# Designing a minibinder for acyl-CoA thioesterase

The target is an acyl-CoA thioesterase from Hyphomicrobiales.

Target sequence: MSQNQFVPPDGAFTRTVPIRFSHCDPAGVVYFPHYFDMFNGLIEDWYTEQLGVNYSKLIISDRHGFPYVHIETDFKMPSRMGEHLDLTLLLTRIGRSSLSVVIVGHLGGVERLRARLVTAMTSLETQRAIELPQALRQKFEDYLRRTGPAQS

Starting binder: GRRRLIASETVRVRDADDDDDNEGDVQILIFDDDDNLKISLADWFPFVVSVKISPVDDDEILIEIDVRNRNGKLLATVKIIVPRPPDFVVADDD

A model of the two together, with the target as the first chain:
């Protein structure tokens, strides 16, 4: 079973999600749609805590969105009530307007899920893609350099 | 809020080549929950399920769900086309 091992790279942004009753179906297993809410929260926390970017200001004041253009997730093991799932965010690519993100859910050194997500920075006023501002691009590049490219 | 079922699929899978000879009925529900797309998967363990969402055109997205054993062998695929929810966009990021 060694093929599902995962150790976050040094410097990687990792947050622990306690699996609560409210996350679960009656069998005590995470109700599947809540994983996507966890991914959204992790990304927002990453912007705020790791990059020092005020995420709500970007949307409310600057009128920029980060909608998904691609989602692909492998679900390998369920998570159950009472467990503490670690989510690690890594980058694979920084495009002109897009950011390609990997989220690895793991516990006890075992990968339970892997999400491959692509977001595109978009004007909420015109609904068109916007080139990533240089200041933001630099923060993405610094993170990618520190953590290394994610395994796909 | 309003919840509306878009699709309901049951995918029967069997991996006779695995030592455990695993078998099951993977349940897939897709519903609109106040203009948010929700995909619910149940009874998929011990299989590995891959969910891929990609645009088809301005109005629709494709949801592809692959069920594999632990060795990566593809056992089943389900493809479902649904209306594009507001939080997905088509972007050209070349």
């Amino acid at each position: 079973m060694s093929q599902n091992q995962f150790v976050p790279p040094d410097g990687a942004f990792t947050r622990t999600v306690p699996i609560r009753f409210s996350h679960c179906d009656p069998a005590g297993v995470v109700y599947f749609p809540h994983y996507f809410d966890m991914f959204n929260g992790l990304i927002e926390d990453w912007y705020t805590e790791q990059l020092g970017v005020n995420y709500s200001k970007l949307i409310i004041s600057d009128r920029h969105g980060f909608p998904y253009v691609h989602i692909e997730t492998d679900f390998k093991m369920p998570s159950r009530m009472g467990e503490h799932l670690d989510l690690t965010l890594l980058l694979t690519r920084i495009g002109r307007s897009s950011l390609s993100v990997v989220i690895v859910g793991h516990l006890g050194g075992v990968e339970r899920l892997r999400a491959r997500l692509v977001t595109a920075m978009t004007s909420l006023e015109t609904q068109r893609a916007i080139e990533l501002p240089q200041a933001l691009r630099q923060k993405f590049e610094d993170y990618l350099r520190r953590t290394g490219p994610a395994q796909s | 809020g309003r919840r509306r079922l878009i699709a309901s699929e049951t995918v029967r899978v069997r991996d006779a080549d695995d030592d455990d000879d695993n078998e099951g009925d993977v349940q897939i529900l897709i519903f609109d929950d106040d203009d948010n797309l929700k995909i619910s998967l149940a009874d998929w363990f011990p299989f590995v399920v891959s969910v891929k969402i990609s645009p088809v055109d301005d109005d629709e997205i494709l949801i592809e769900i692959d069920v594999r054993n632990r060795n990566g062998k593809l056992l089943a695929t389900v493809k479902i086309i649904v209306p594009r929810p507001p939080d997905f966009v088509v972007a050209d990021d070349d």

All structures and binding effects here are computed rather than measured, and may be mistaken.

## Binder strand 3 and the interface loops

Q: Does F45K+R70V give better predicted affinity than the starting design has?

A: No, poorer predicted affinity. Beforehand, binder loop residue F45 rests against target M77 and P78, and R70, also in a loop, against target M1. The variant cannot be placed reliably on the target. Losing the aromatic packing may matter, but neither substitution is tested alone.

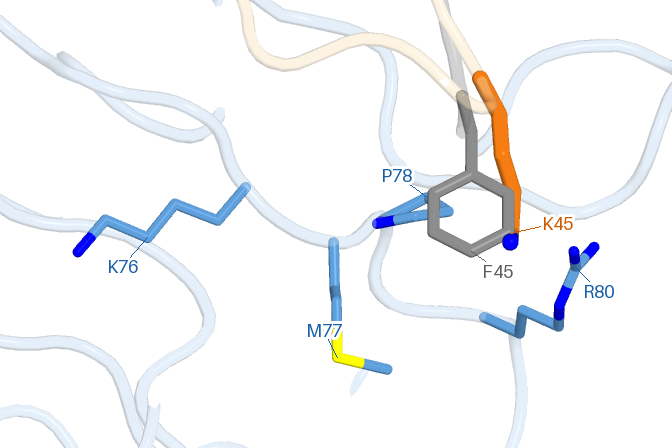
F45K near target K76, M77, P78 and R80, with the old side chain gray, the new one orange and target residues blue. Throughout, dashed lines are the polar contacts of just the one model drawn; some don't hold up in repeat predictions, and the text doesn't count them.

Q: Is D87R predicted to strengthen or weaken binding?

A: Neither; predicted binding stays about the same. The binder's loop aspartate only grazes target P67 and Y68, and arginine finds no lasting partner. Some contacts rearrange elsewhere, and the starting design remains the running best.

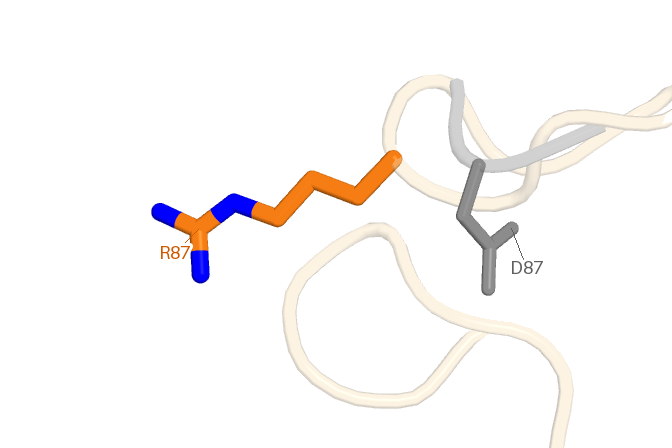
D87R, with the old binder overlaid on the new pose.

Q: If we introduce I39M+F45V+V48P, should we expect improvement?

A: No, expect a decline. Originally, binder I39 brushes target F32 and P33, binder F45 meets target M77 and P78, and binder V48 meets target K76. The variant has no dependable pose. Valine removes an aromatic ring and proline could distort strand 4, though their effects cannot be separated.

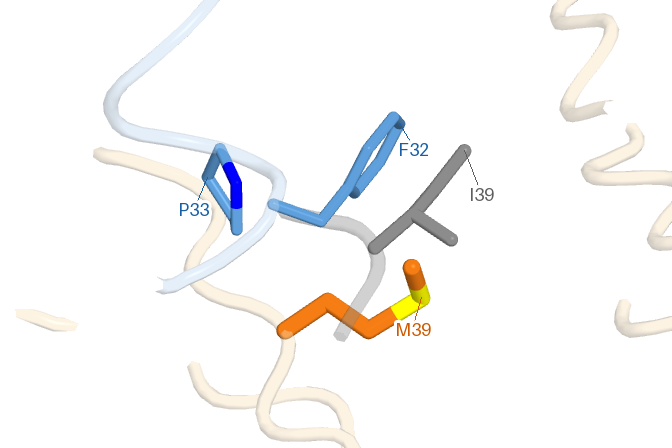
I39M beside target F32 and P33.

Q: Does S40D give better predicted affinity than the running best has?

A: Yes, far better predicted affinity, and S40D carries forward. On binder strand 3, serine hardly reaches target Y31, F32 and P33, whereas aspartate settles against Y31 and P33. The larger polar side chain seems to fit this surface more closely.

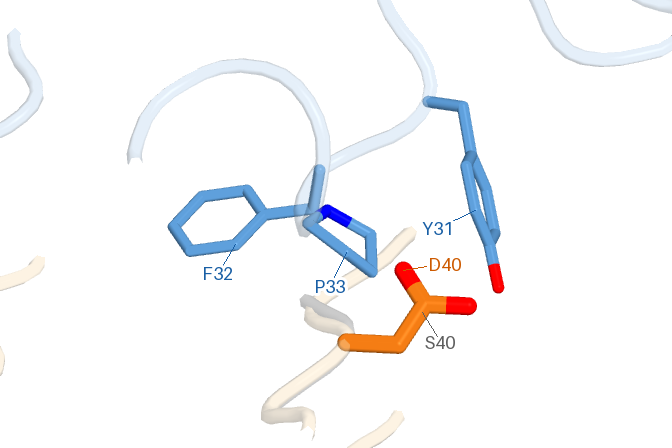
S40D beside target Y31, F32 and P33.

Q: Is I39V predicted to strengthen or weaken binding?

A: Neither; predicted binding is about unchanged, so I39 stays. Both side chains merely skim target F32 and P33, suggesting that isoleucine's extra carbon contributes little.

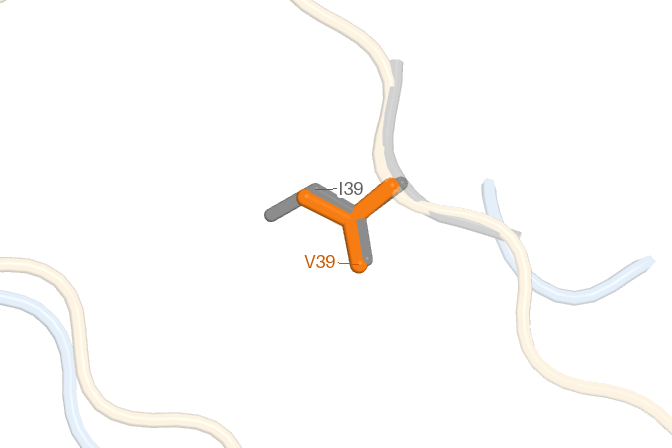
I39V in close-up.

Q: Should we expect I39L+L41K+K52E to improve the binder?

A: No, expect a large decline. Binder L41 lies against target F32; lysine instead meets target Y31 and forms a salt bridge with target D25, which binder L39 now grazes. The pose shifts, and binder K38 and D40 lose their packing. On strand 4, K52E reduces contact with target H70 and E72 to a light touch on H70, perhaps because E72 repels glutamate. The new salt bridge apparently cannot repay these losses.

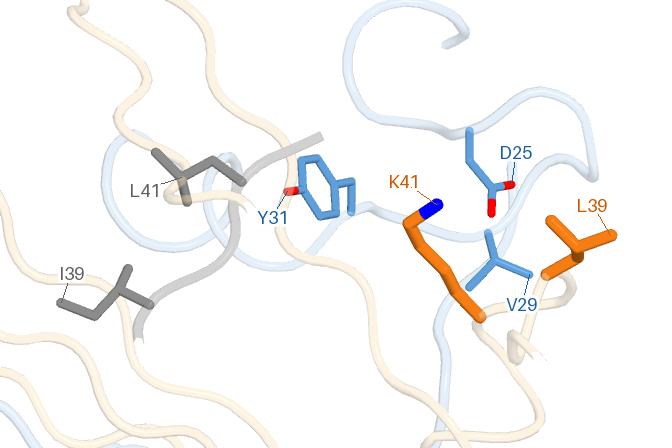
L41K and I39L near target D25, V29 and Y31, with the old binder overlaid on the new pose.

## Around target F32, P33 and F75

Q: Does W44F+K52S give better predicted affinity than the running best has?

A: No, far poorer predicted affinity. In the binder loop, phenylalanine keeps tryptophan's contacts with target F75 through P78 and adds target F32. Binder S52 still meets target E72 but loses lysine's packing against target H70, while binder V51 leaves target F32. Either smaller side chain could be responsible.

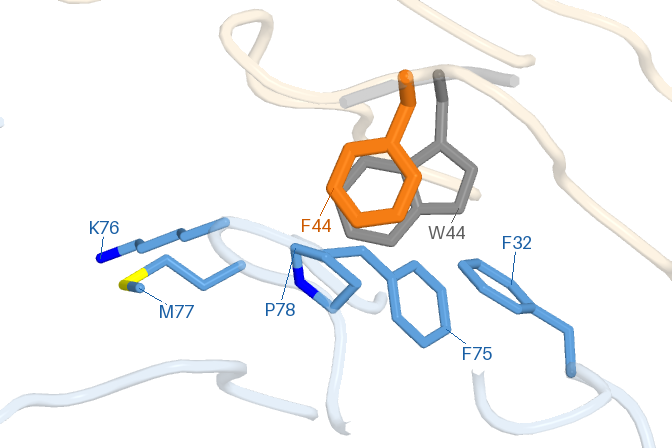
W44F among target F32, F75, K76, M77 and P78.

Q: Is K38A+I39L predicted to strengthen or weaken binding?

A: It is predicted to weaken it. On binder strand 3, alanine gives up lysine's contact with target P33. Binder L39 engages target F32 more closely than isoleucine does, but binder V51 loses that same ring, so the new packing may simply displace the old.

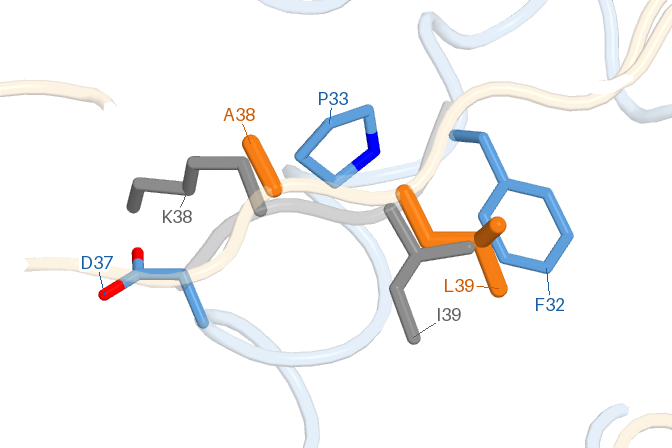
I39L and K38A near target F32, P33 and D37.

Q: If we introduce D40V+D93N, should we expect improvement?

A: No, expect a steep decline. Binder V40 retains aspartate's contact with target Y31 but loses target P33. In the binder's tail, D93 only brushes target R96 and S98, and asparagine holds no stable contact. The earlier S40D result points toward position 40, without isolating it here.

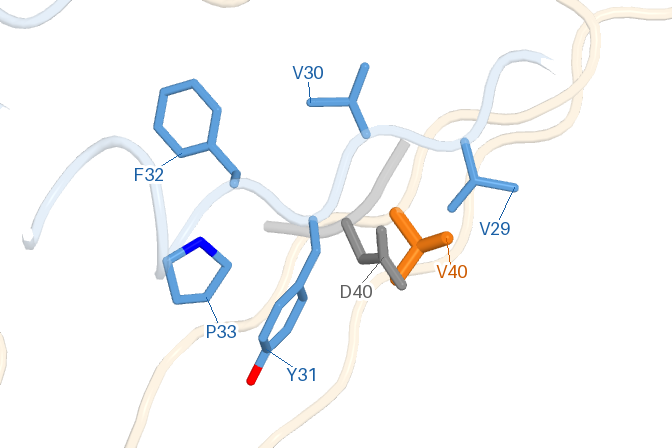
D40V beside target V29, V30, Y31, F32 and P33.

Q: Does W44R+D87F+F88S give better predicted affinity than the running best has?

A: No, much poorer predicted affinity. In the running best's loops, W44 covers target F75 through P78, F88 covers target Y68 through I71, and D87 pairs its backbone with target Y68. No reliable placement emerges for the variant. Exchanging large aromatics for polar residues plausibly strips away hydrophobic packing.

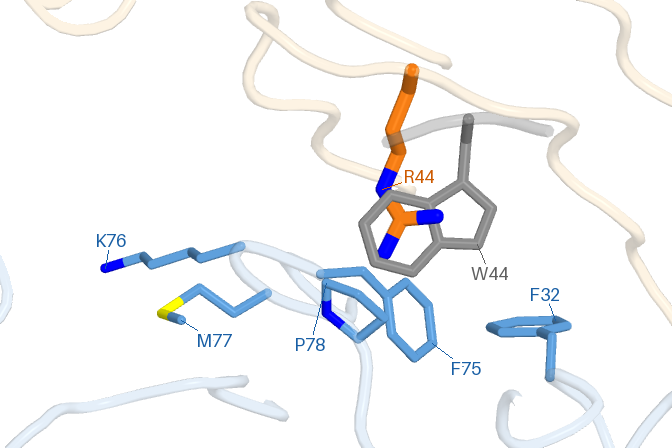
W44R with target F32, F75, K76, M77 and P78.

Q: Is K38Y predicted to strengthen or weaken binding?

A: It is predicted to weaken it greatly. Binder K38 lies against target P33, which tyrosine scarcely touches, and binder V49 stops packing against target F75. A flexible, positive side chain may suit this spot better, although these modest contact changes do not explain so large a drop.

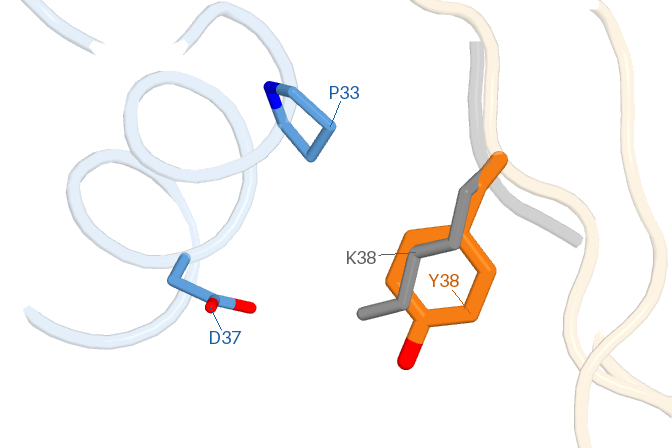
K38Y near target P33 and D37.

## Along the target strand from V69 to F75

Q: Should we expect S50T+I61V to improve the binder?

A: Yes, improvement is expected, and both join S40D in the running best. On binder strand 4, threonine preserves serine's hydrogen bond to target D74 and adds packing against target E72, plausibly through its extra methyl group. Position 61, on strand 5, has no steady target contact either way, but could contribute indirectly.

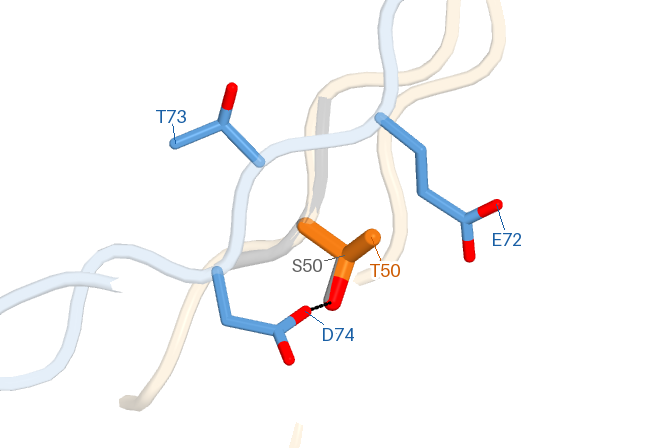
S50T beside target E72, T73 and D74.

Q: Does P55E give better predicted affinity than the running best has?

A: No, far poorer predicted affinity. Binder P55 lightly touches target V69, and glutamate makes no lasting contact. That hardly explains the result; proline's rigidity may help shape strand 4.

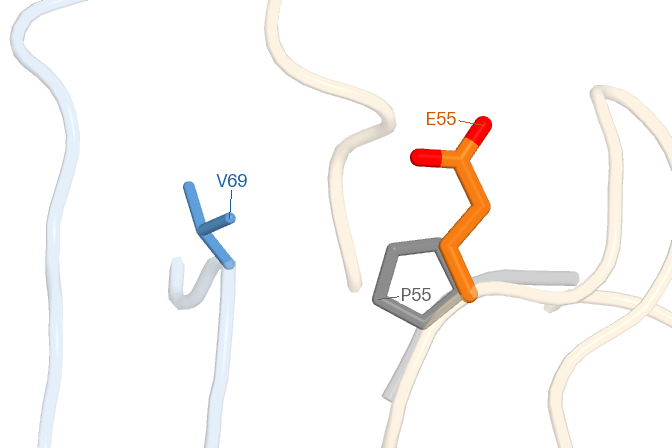
P55E near target V69.

Q: Is D19P+D87Q+A91L predicted to strengthen or weaken binding?

A: It is predicted to strengthen it, and all three loop substitutions carry forward. Binder L91 meets target V69 as alanine does, but offers more hydrophobic surface. Binder Q87 keeps the backbone hydrogen bond to target Y68, and position 19 stays off the interface. Binder S54 and D94 gain hydrogen bonds to target H70 and R96, respectively, while some packing is lost elsewhere. No single substitution can take the credit.

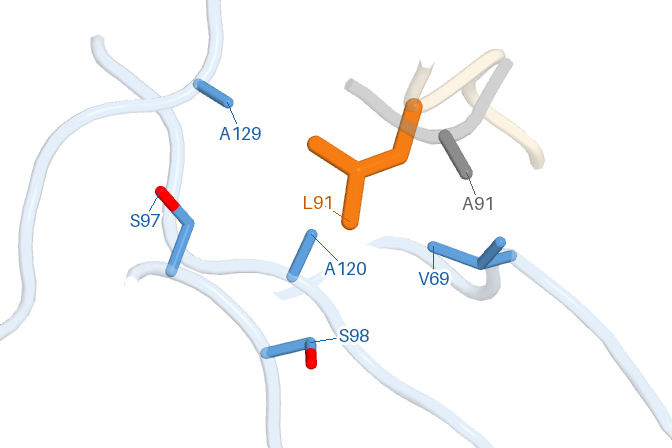
A91L with target V69, S97, S98, A120 and A129.

Q: If we introduce I39V+S54D+A76R, should we expect improvement?

A: No, expect no meaningful change, and none is kept. Binder V39 remains in glancing contact with target F32 and P33, and now F36. On strand 4, aspartate maintains serine's hydrogen bond to target H70. Binder position 76, on strand 6, stays out of steady contact.

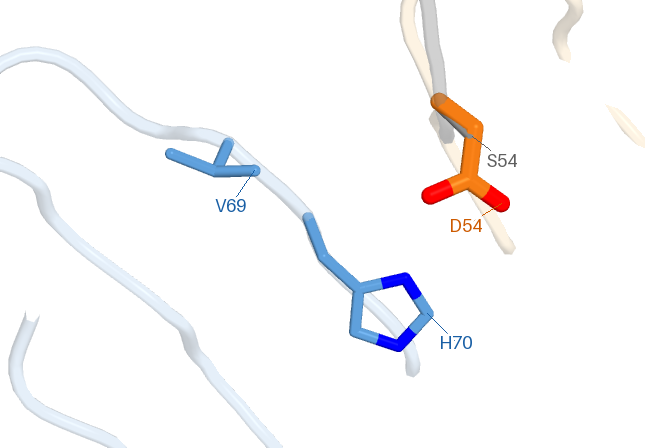
S54D beside target V69 and H70.

Q: Does I28V+K38L+S54D give better predicted affinity than the running best has?

A: No, much poorer predicted affinity. Binder position 28, on strand 2, has no stable target contact either way. K38L loses a light touch on target P33, and this time S54D loses the bond to target H70. Binder D94 also gives up its salt bridge to target R93 and backbone pairing with target R96. Earlier results make removing K38 a plausible cause.

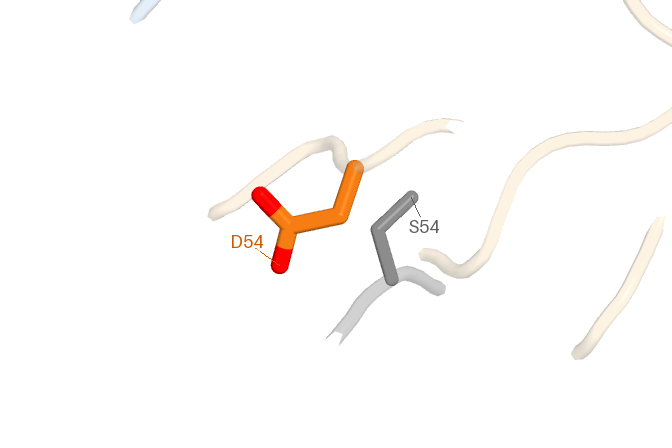
S54D, with the old binder overlaid on the new pose.

## What this target wants from a binder

The best design is D19P+S40D+S50T+I61V+D87Q+A91L. It is predicted to bind far better than the start, with a confidently modelled interface.

Final binder: GRRRLIASETVRVRDADDPDDNEGDVQILIFDDDDNLKIDLADWFPFVVTVKISPVDDDEVLIEIDVRNRNGKLLATVKIIVPRPPQFVVLDDD

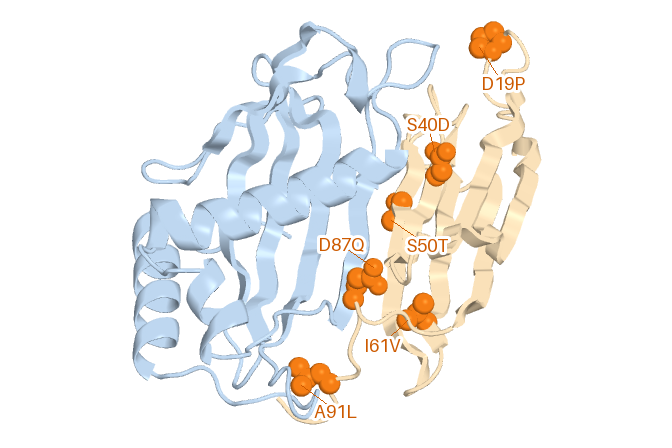
The final complex, with the target pale blue, the binder pale orange and substituted side chains as orange spheres.

The predictions favor a binder that pairs strands with the target: binder V49, V51 and I53 form backbone hydrogen bonds with target F75, T73 and I71. Hydrophobic side chains surround this pairing, with binder L41 on target F32, aromatic W44 and F45 around target M77 and P78, F88 on target Y68 and I71, and L91 on target V69.

The clearest single gain is aspartate at binder position 40, against target Y31 and P33. The favored design also has hydrogen-bonding side chains at 50 and 54 for target D74 and H70, a long lysine at 52 across target H70 and E72, and an acidic tail residue, D94, for target R93.

The predictions favor keeping binder K38 and P55, despite their sparse contacts. They also argue against shrinking the loop aromatics, putting a charge at 41, replacing K52 or placing proline at 48, although that evidence comes only from combined substitutions.